Client: The target is a bacterial STAS/SEC14 domain-containing protein: MMEVIEDLPDGVVGIASKGRITKADYDKIVIPTIEGALKTHDKISVLFHLEDIEGMELSAMWEDTAFGLKHWSDFKRLALVSDVEWVSGMTAFFGWMIPAEVKTFKEKDVAAAREWVCTGH

The starting design is this minibinder: SRLFRRKLNDFLDKLDPVVETWEAGYHDEAVRMLKNVAREFGLAKYIPEAERIIKNAKDPDIGFHQALLYLTGHYIGILMAEEAAANQ

Predicted complex (target, then binder):
């Protein structure tokens, strides 16, 4: 289940998710929200708050990867908030592969993640 | 560059049906398709390690995604080298 996080500055998108992450979640929430923001901004920052994740479909993992790479230069900062260990591997890949600043935060540090991702907006 | 973006997007698009085949439960066929895409895009020498990543993973879905990341990272490396040479 996914929902948009409110009360973020122009140019910052927030998405919160719980439980199992599916391709449908990406198609219905993530992609439209990000592409919508890119209609009025050349670069955006994104906060992903991944709370109590019970897994992720391979098709969602791949869509996240492919979408991120197709928008190679459209991101300024990416903050991922999760206590789940495999999230670090995704962060390392994107931090190396794209010019955006990419950081992972633990659940207890969600306020710091929100502040960091909004910096400069 | 536009050529870099086109080549990367072509590669990423070729992997979509591979992922769909894996999600449908046809893992051996998806691996064969992955190897064919790798050969098409000049990644044949990386196929053995991609297969090891898949074979050794405790969670099969995470392992397959890691193999996709491994091959994608190498393809991006090839594209970066090509762009650097073209800009000399």
């Amino acid at each position: 289940m996914m929902e948009v996080i409110e009360d973020l500055p122009d140019g910052v998108v927030g998405i919160a998710s719980k439980g199992r992450i599916t391709k449908a979640d990406y198609d219905k929430i993530v992609i439209p929200t990000i592409e919508g923001a890119l209609k009025t901004h050349d670069k955006i920052s994104v906060l992903f708050h991944l709370e109590d994740i019970e897994g992720m479909e391979l098709s969602a993992m791949w869509e996240d990867t492919a979408f991120g790479l197709k928008h190679w230069s459209d991101f300024k900062r990416l903050a991922l908030v999760s206590d789940v260990e495999w999230v670090s591997g995704m962060t390392a890949f994107f931090g190396w592969m794209i010019p955006a600043e990419v950081k992972t935060f633990k659940e207890k540090d969600v306020a710091a993640a929100r502040e960091w991702v909004c910096t400069g907006h | 560059s536009r050529l870099f973006r086109r080549k990367l997007n072509d590669f990423l698009d070729k992997l979509d049906p591979v992922v769909e085949t894996w999600e449908a439960g046809y893992h051996d066929e998806a691996v064969r398709m992955l190897k064919n895409v790798a050969r098409e895009f000049g990644l044949a020498k990386y196929i053995p390690e991609a297969e090891r990543i898949i074979k050794n993973a405790k969670d099969p879905d995470i392992g397959f995604h890691q193999a996709l990341l491994y091959l994608t990272g190498h393809y991006i490396g090839i594209l970066m080298a090509e762009e650097a040479a073209a800009n000399q």

Consultant: All the structures and binding effects here are predicted by computation, not measured in a laboratory.

Client: What does H65L do? The binder's His65, in helix 4, touches the target's Leu58, Met61, Trp62 and Met90, and hydrogen-bonds to Thr65 and the Met61 backbone.

Consultant: The mutant is a much poorer predicted binder. Leucine keeps the contacts with Leu58, Met61 and Met90, but loses Trp62 and cannot form the hydrogen bonds. The site probably needs a side chain that satisfies polar groups while filling a greasy space.

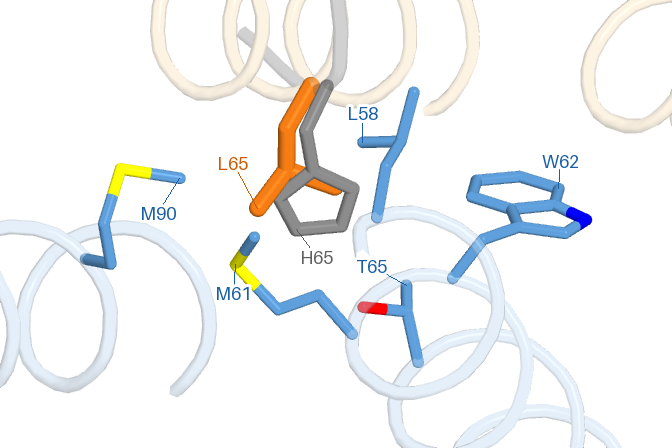
H65L beside the target's Met61, Trp62 and Thr65, with the old side chain gray, the new one orange and target residues blue. Dashes in these pictures mark polar contacts in a single prediction; only those that persist from model to model count as bonds in the text.

Client: And V19M? The binder's Val19, in helix 1, sits against the target's Leu58, Ser59 and Trp62.

Consultant: It is expected to reduce affinity sharply. No reliable bound arrangement emerges, so I can only infer that methionine is too long for a space that suits compact valine.

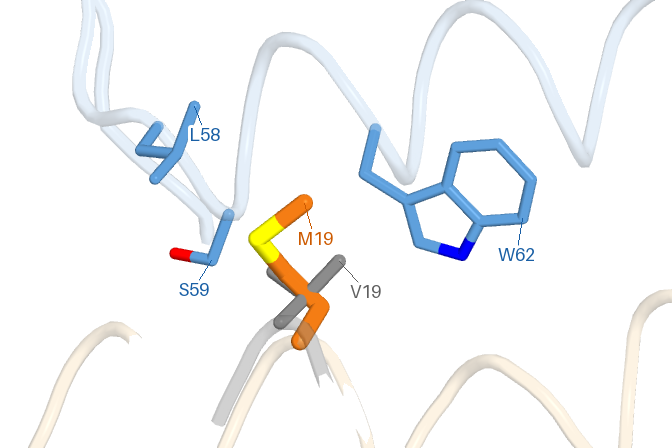
V19M with the target's Leu58, Ser59 and Trp62.

Client: What about E23H? Glu23, in helix 1, touches the target's Leu58 and hydrogen-bonds to Ser59, but lies near the like-charged Glu57.

Consultant: This is a poorer predicted binder. Histidine only grazes Ser59. Losing the hydrogen bond seems to cost more than removing the repulsion gains.

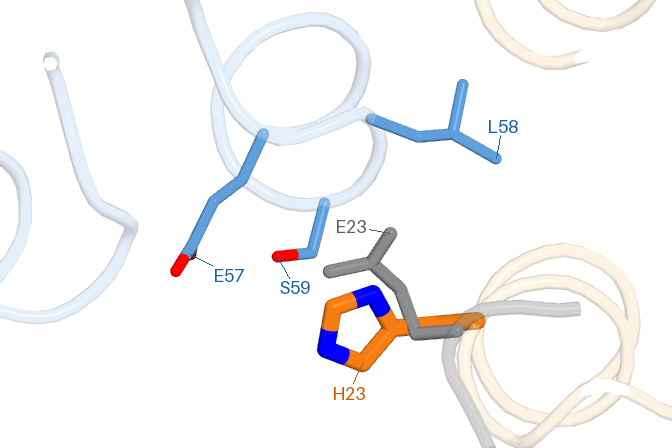
E23H with the target's Glu57, Leu58 and Ser59.

Client: How does L68G fare? The binder's Leu68, in helix 4, rests on the target's Trp62.

Consultant: Predicted affinity falls steeply, and the complex cannot be modelled with confidence. Glycine has no side chain to cover the tryptophan and tends to destabilize helices; either could be responsible.

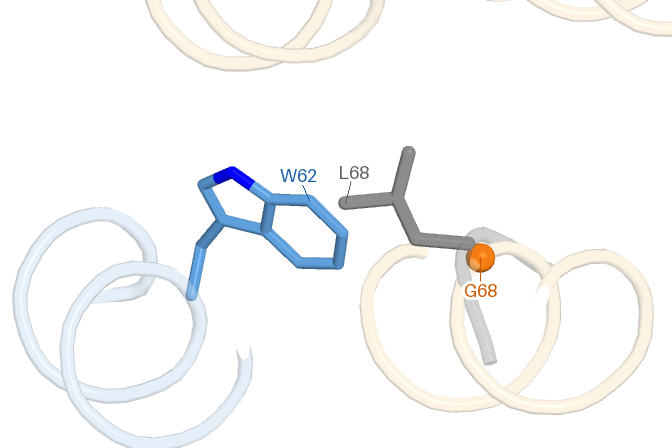
L68G with the target's Trp62.

Client: And D61E, where the binder's Asp61 in helix 4 touches the target's Leu58?

Consultant: Predicted affinity is essentially unchanged. The longer glutamate hydrogen-bonds to the Leu58 backbone, while the binder's Glu23 shifts its bond from the side chain of Ser59 to its backbone. These adjustments may simply balance, and the parent keeps aspartate.

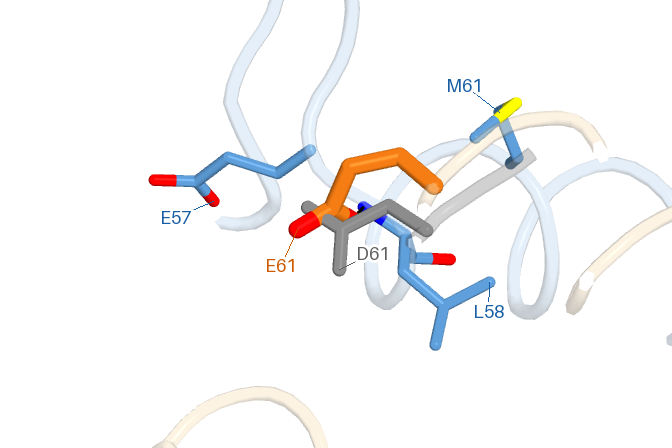
D61E with the target's Glu57, Leu58 and Met61.

Client: What happens with W22F? The binder's Trp22, in helix 1, also touches the target's Leu58.

Consultant: The mutant is a better predicted binder and becomes the parent. Phenylalanine still meets Leu58, while the binder's Glu23 and His65 stop packing against that residue and Glu23 gains a bond to the Ser59 backbone. The smaller ring may let its neighbours settle more comfortably.

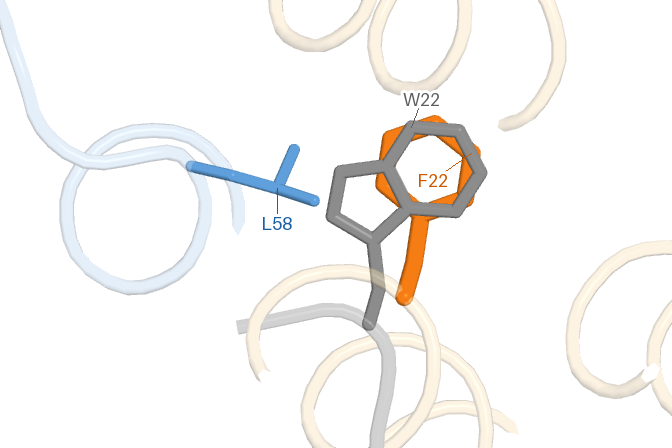
W22F with the target's Leu58.

Client: What about G77I? Gly77, in helix 4, has no consistent contact with the target.

Consultant: Affinity is expected to stay about level, so glycine remains. Isoleucine reaches the target's Trp96, but this extra hydrophobic contact appears to add little.

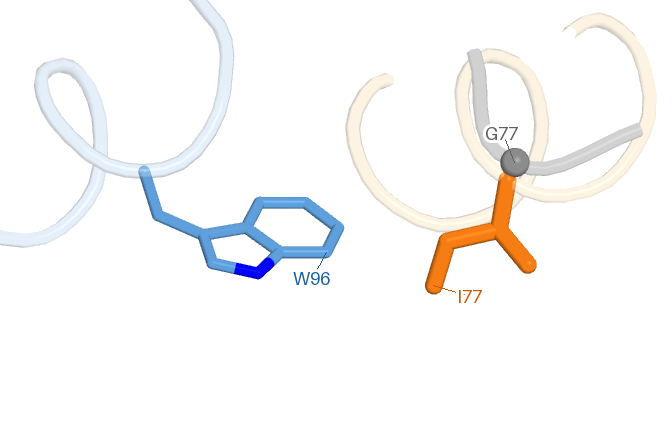
G77I with the target's Trp96.

Client: And L69Q? The binder's Leu69, in helix 4, lies against the target's Thr65 and Phe93.

Consultant: It is expected to enhance affinity, and it joins W22F in the parent. Glutamine keeps Phe93, adds contact with Met90 and hydrogen-bonds to the Met90 backbone. Its flexible stem probably suits the hydrophobic surface while its amide reaches a polar partner that leucine cannot use.

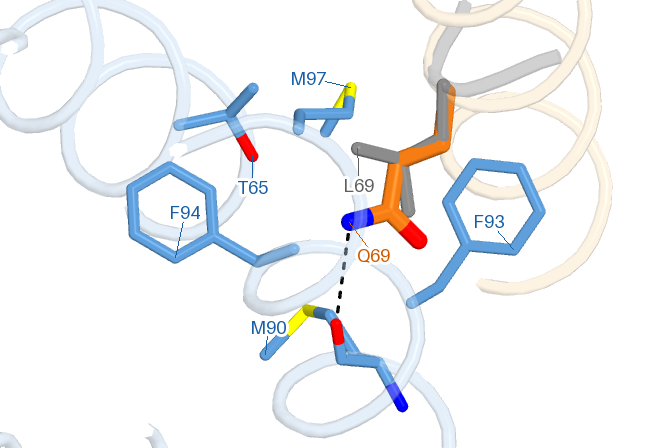
L69Q with the target's Thr65, Met90 and Phe93.

Client: How about I76V? Ile76, in helix 4, touches the target's Leu69, Trp72 and Met97.

Consultant: The mutant is a comparable predicted binder and is not adopted. The shorter valine only brushes Met97, which suggests that isoleucine's contacts here contribute modestly.

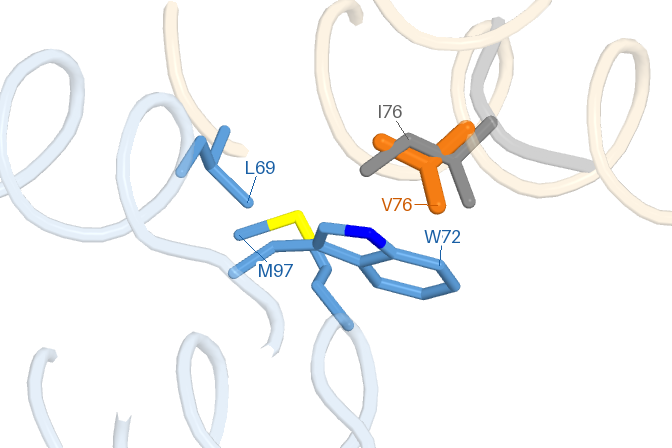
I76V with the target's Leu69, Trp72 and Met97.

Client: What does E23S do? In this parent, the binder's Glu23 hydrogen-bonds to the target's Ser59 side chain and the backbone of Leu58 and Ser59.

Consultant: It is expected to reduce affinity. Serine makes only faint contact with those residues. Although it can form hydrogen bonds, it is probably too short to reach glutamate's partners.

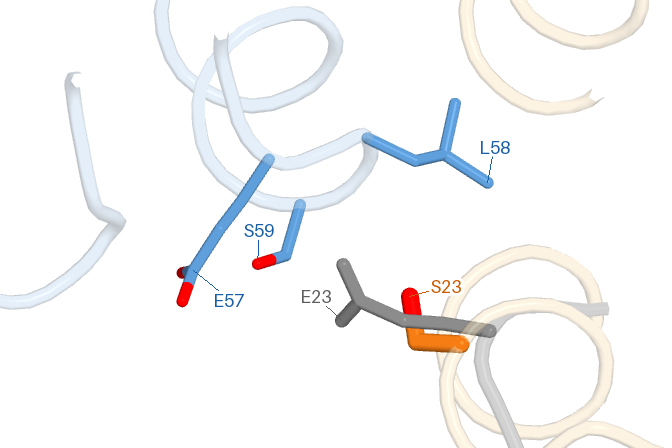
E23S with the target's Glu57, Leu58 and Ser59.

Client: And T72D? The binder's Thr72, in helix 4, touches the target's Met97.

Consultant: That gives a far poorer predicted binder. Aspartate loses Met97 and just skims the target's Trp62, Thr65 and Leu69. The binder's His65 also loses Trp62, and its Ile76 loses Trp72. An uncompensated charge in these largely nonpolar surroundings is the likely problem.

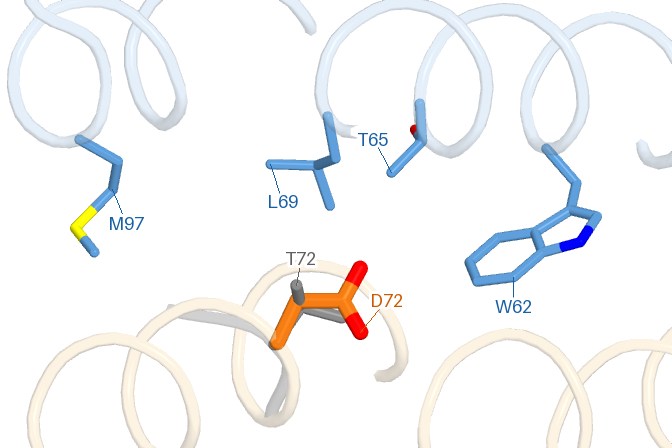
T72D with the target's Trp62, Thr65, Leu69 and Met97.

Client: What about Q69H? The binder's Gln69 touches the target's Met90 and Phe93 and bonds to the Met90 backbone.

Consultant: Affinity is expected to drop greatly. Histidine touches more of the target, adding Thr65, Phe94 and Met97, but hydrogen-bonds to Thr65 instead of the Met90 backbone. That particular bond may matter more than broad contact, or the rigid ring may fit awkwardly.

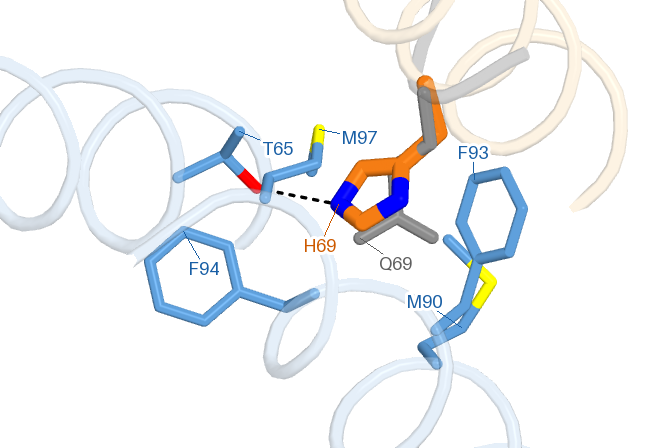
Q69H with the target's Thr65, Met90, Phe93, Phe94 and Met97.

Client: And E23L, replacing the glutamate that bonds to the target's Leu58 and Ser59?

Consultant: This mutant is a much poorer predicted binder. Leucine touches both residues but cannot hydrogen-bond, and the binder's Phe64 loses Leu58. Like histidine and serine, it removes the charge near Glu57 at the price of the hydrogen bonds, which appear to matter more.

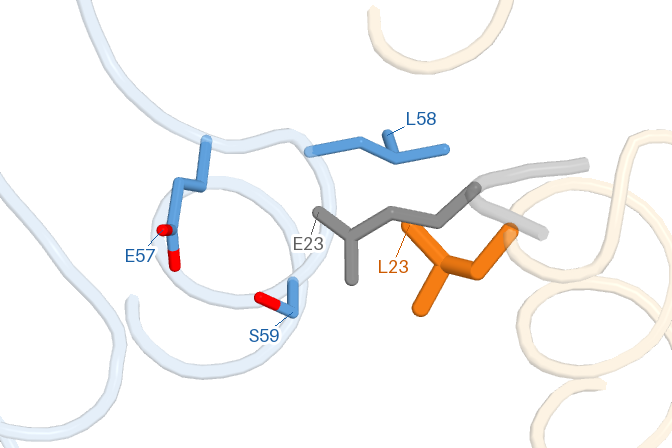
E23L with the target's Glu57, Leu58 and Ser59.

Client: How does R5K fare? Arg5, in helix 1, hydrogen-bonds to the backbone of the target's Lys70.

Consultant: Predicted affinity hardly moves, and arginine stays. Lysine loses the bond and only glances off the target's Ser73. A bond at this edge of the interface probably competes with water and is worth little.

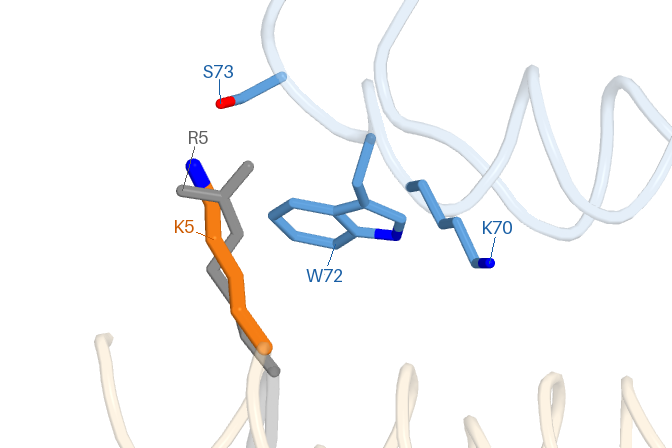
R5K with the target's Lys70, Trp72 and Ser73.

Client: What about L12Q? The binder's Leu12, in helix 1, nestles against the target's Trp62 and Leu69.

Consultant: It is expected to reduce affinity greatly. Glutamine keeps both contacts and adds Ala66, but its amide finds no hydrogen-bond partner on the target, and the binder's His65 loses its bond to the Met61 backbone. Both polarity and shape could be at fault.

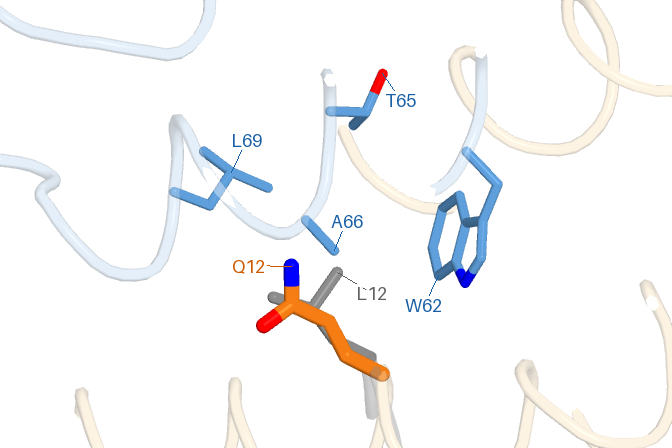
L12Q with the target's Trp62, Ala66 and Leu69.

Client: And Q69I, replacing the glutamine that contacts the target's Met90 and Phe93?

Consultant: The result is a poorer predicted binder. Isoleucine retains only Phe93. Leucine, histidine and isoleucine all lack the bond to the Met90 backbone, which supports it as the source of glutamine's advantage.

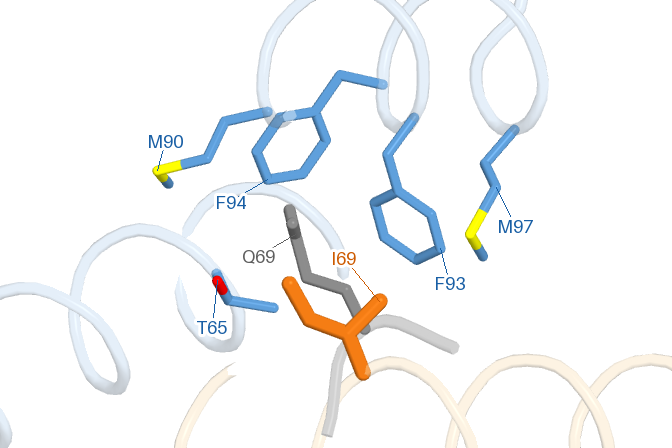
Q69I with the target's Met90 and Phe93.

Client: What does D61E do now that the parent carries W22F and L69Q? The binder's Asp61 still touches the target's Leu58.

Consultant: Here it is expected to reduce affinity sharply. Glutamate keeps Leu58 and forms a salt bridge with the target's Arg20, so the contacts do not explain the loss. A change that is neutral in one parent can evidently be costly in another.

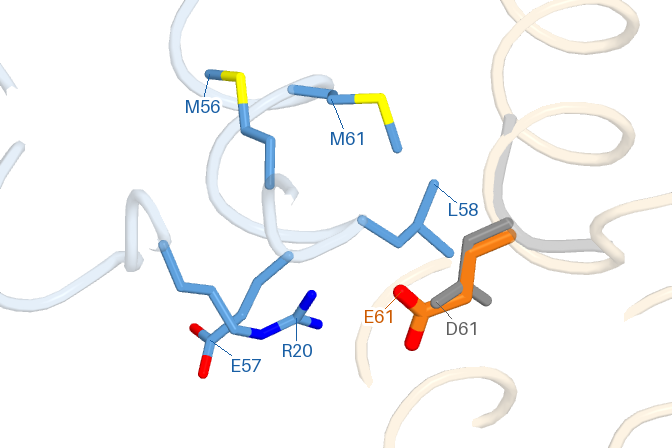
D61E with the target's Arg20 and Leu58.

Client: How about F4N? The binder's Phe4, in helix 1, leans on the target's Trp72.

Consultant: The mutant is a similar predicted binder, and phenylalanine stays. Asparagine makes no lasting contact, while the binder's Gln69 gains a bond to Thr65 and its Thr72 reaches Phe93. The aromatic contact is either dispensable or offset by those gains.

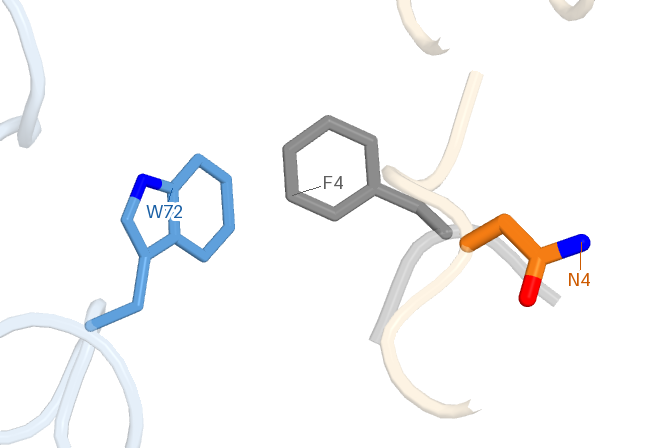
F4N with the target's Trp72.

Client: And L12M, replacing the leucine against the target's Trp62 and Leu69?

Consultant: It is a far poorer predicted binder. Methionine keeps both contacts and adds Ala66, just as glutamine does. Since methionine is hydrophobic, polarity alone cannot account for both results; leucine's shorter, branched shape probably fits better.

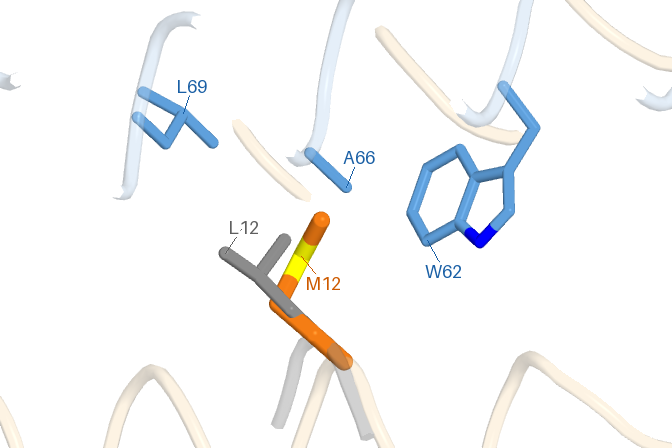
L12M with the target's Trp62, Ala66 and Leu69.

Client: Which design is best overall?

Consultant: W22F+L69Q, a much better predicted binder than the starting design, with a confidently modelled interface. Its sequence is: SRLFRRKLNDFLDKLDPVVETFEAGYHDEAVRMLKNVAREFGLAKYIPEAERIIKNAKDPDIGFHQALQYLTGHYIGILMAEEAAANQ

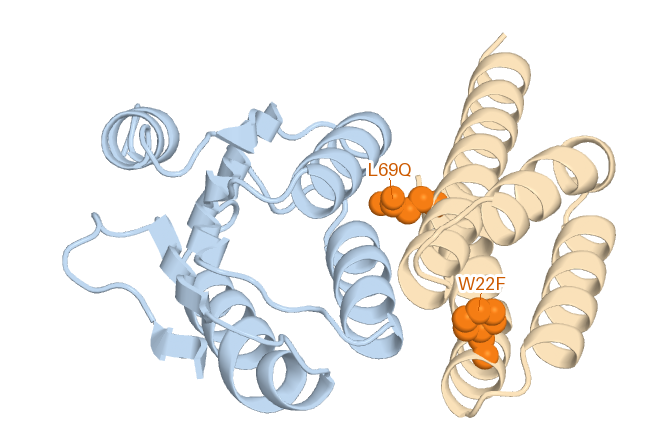
The final complex, with the target pale blue, the binder pale orange and the side chains that differ from the start as orange spheres.

Client: So what does this target want from a binder?

Consultant: The predictions favor close-fitting hydrophobic side chains from helices 1 and 4 around the target's Leu58, Trp62 and Leu69. On the binder, that means leucine at 12 and 68, compact valine at 19, and phenylalanine over tryptophan at 22.

They also favor polar side chains that reach specific partners, especially on the target's backbone: Glu23 for Leu58 and Ser59, His65 for Met61 and Thr65, and Gln69 for Met90. Binder positions 4, 5, 76 and 77 tolerate the changes tried.

The changes to avoid are longer side chains at 12 or 19, glycine at 68, a negative charge in place of Thr72, glutamate at 61 in the final design, and anything that gives up those hydrogen bonds. Additional contacts alone do not make a better predicted binder.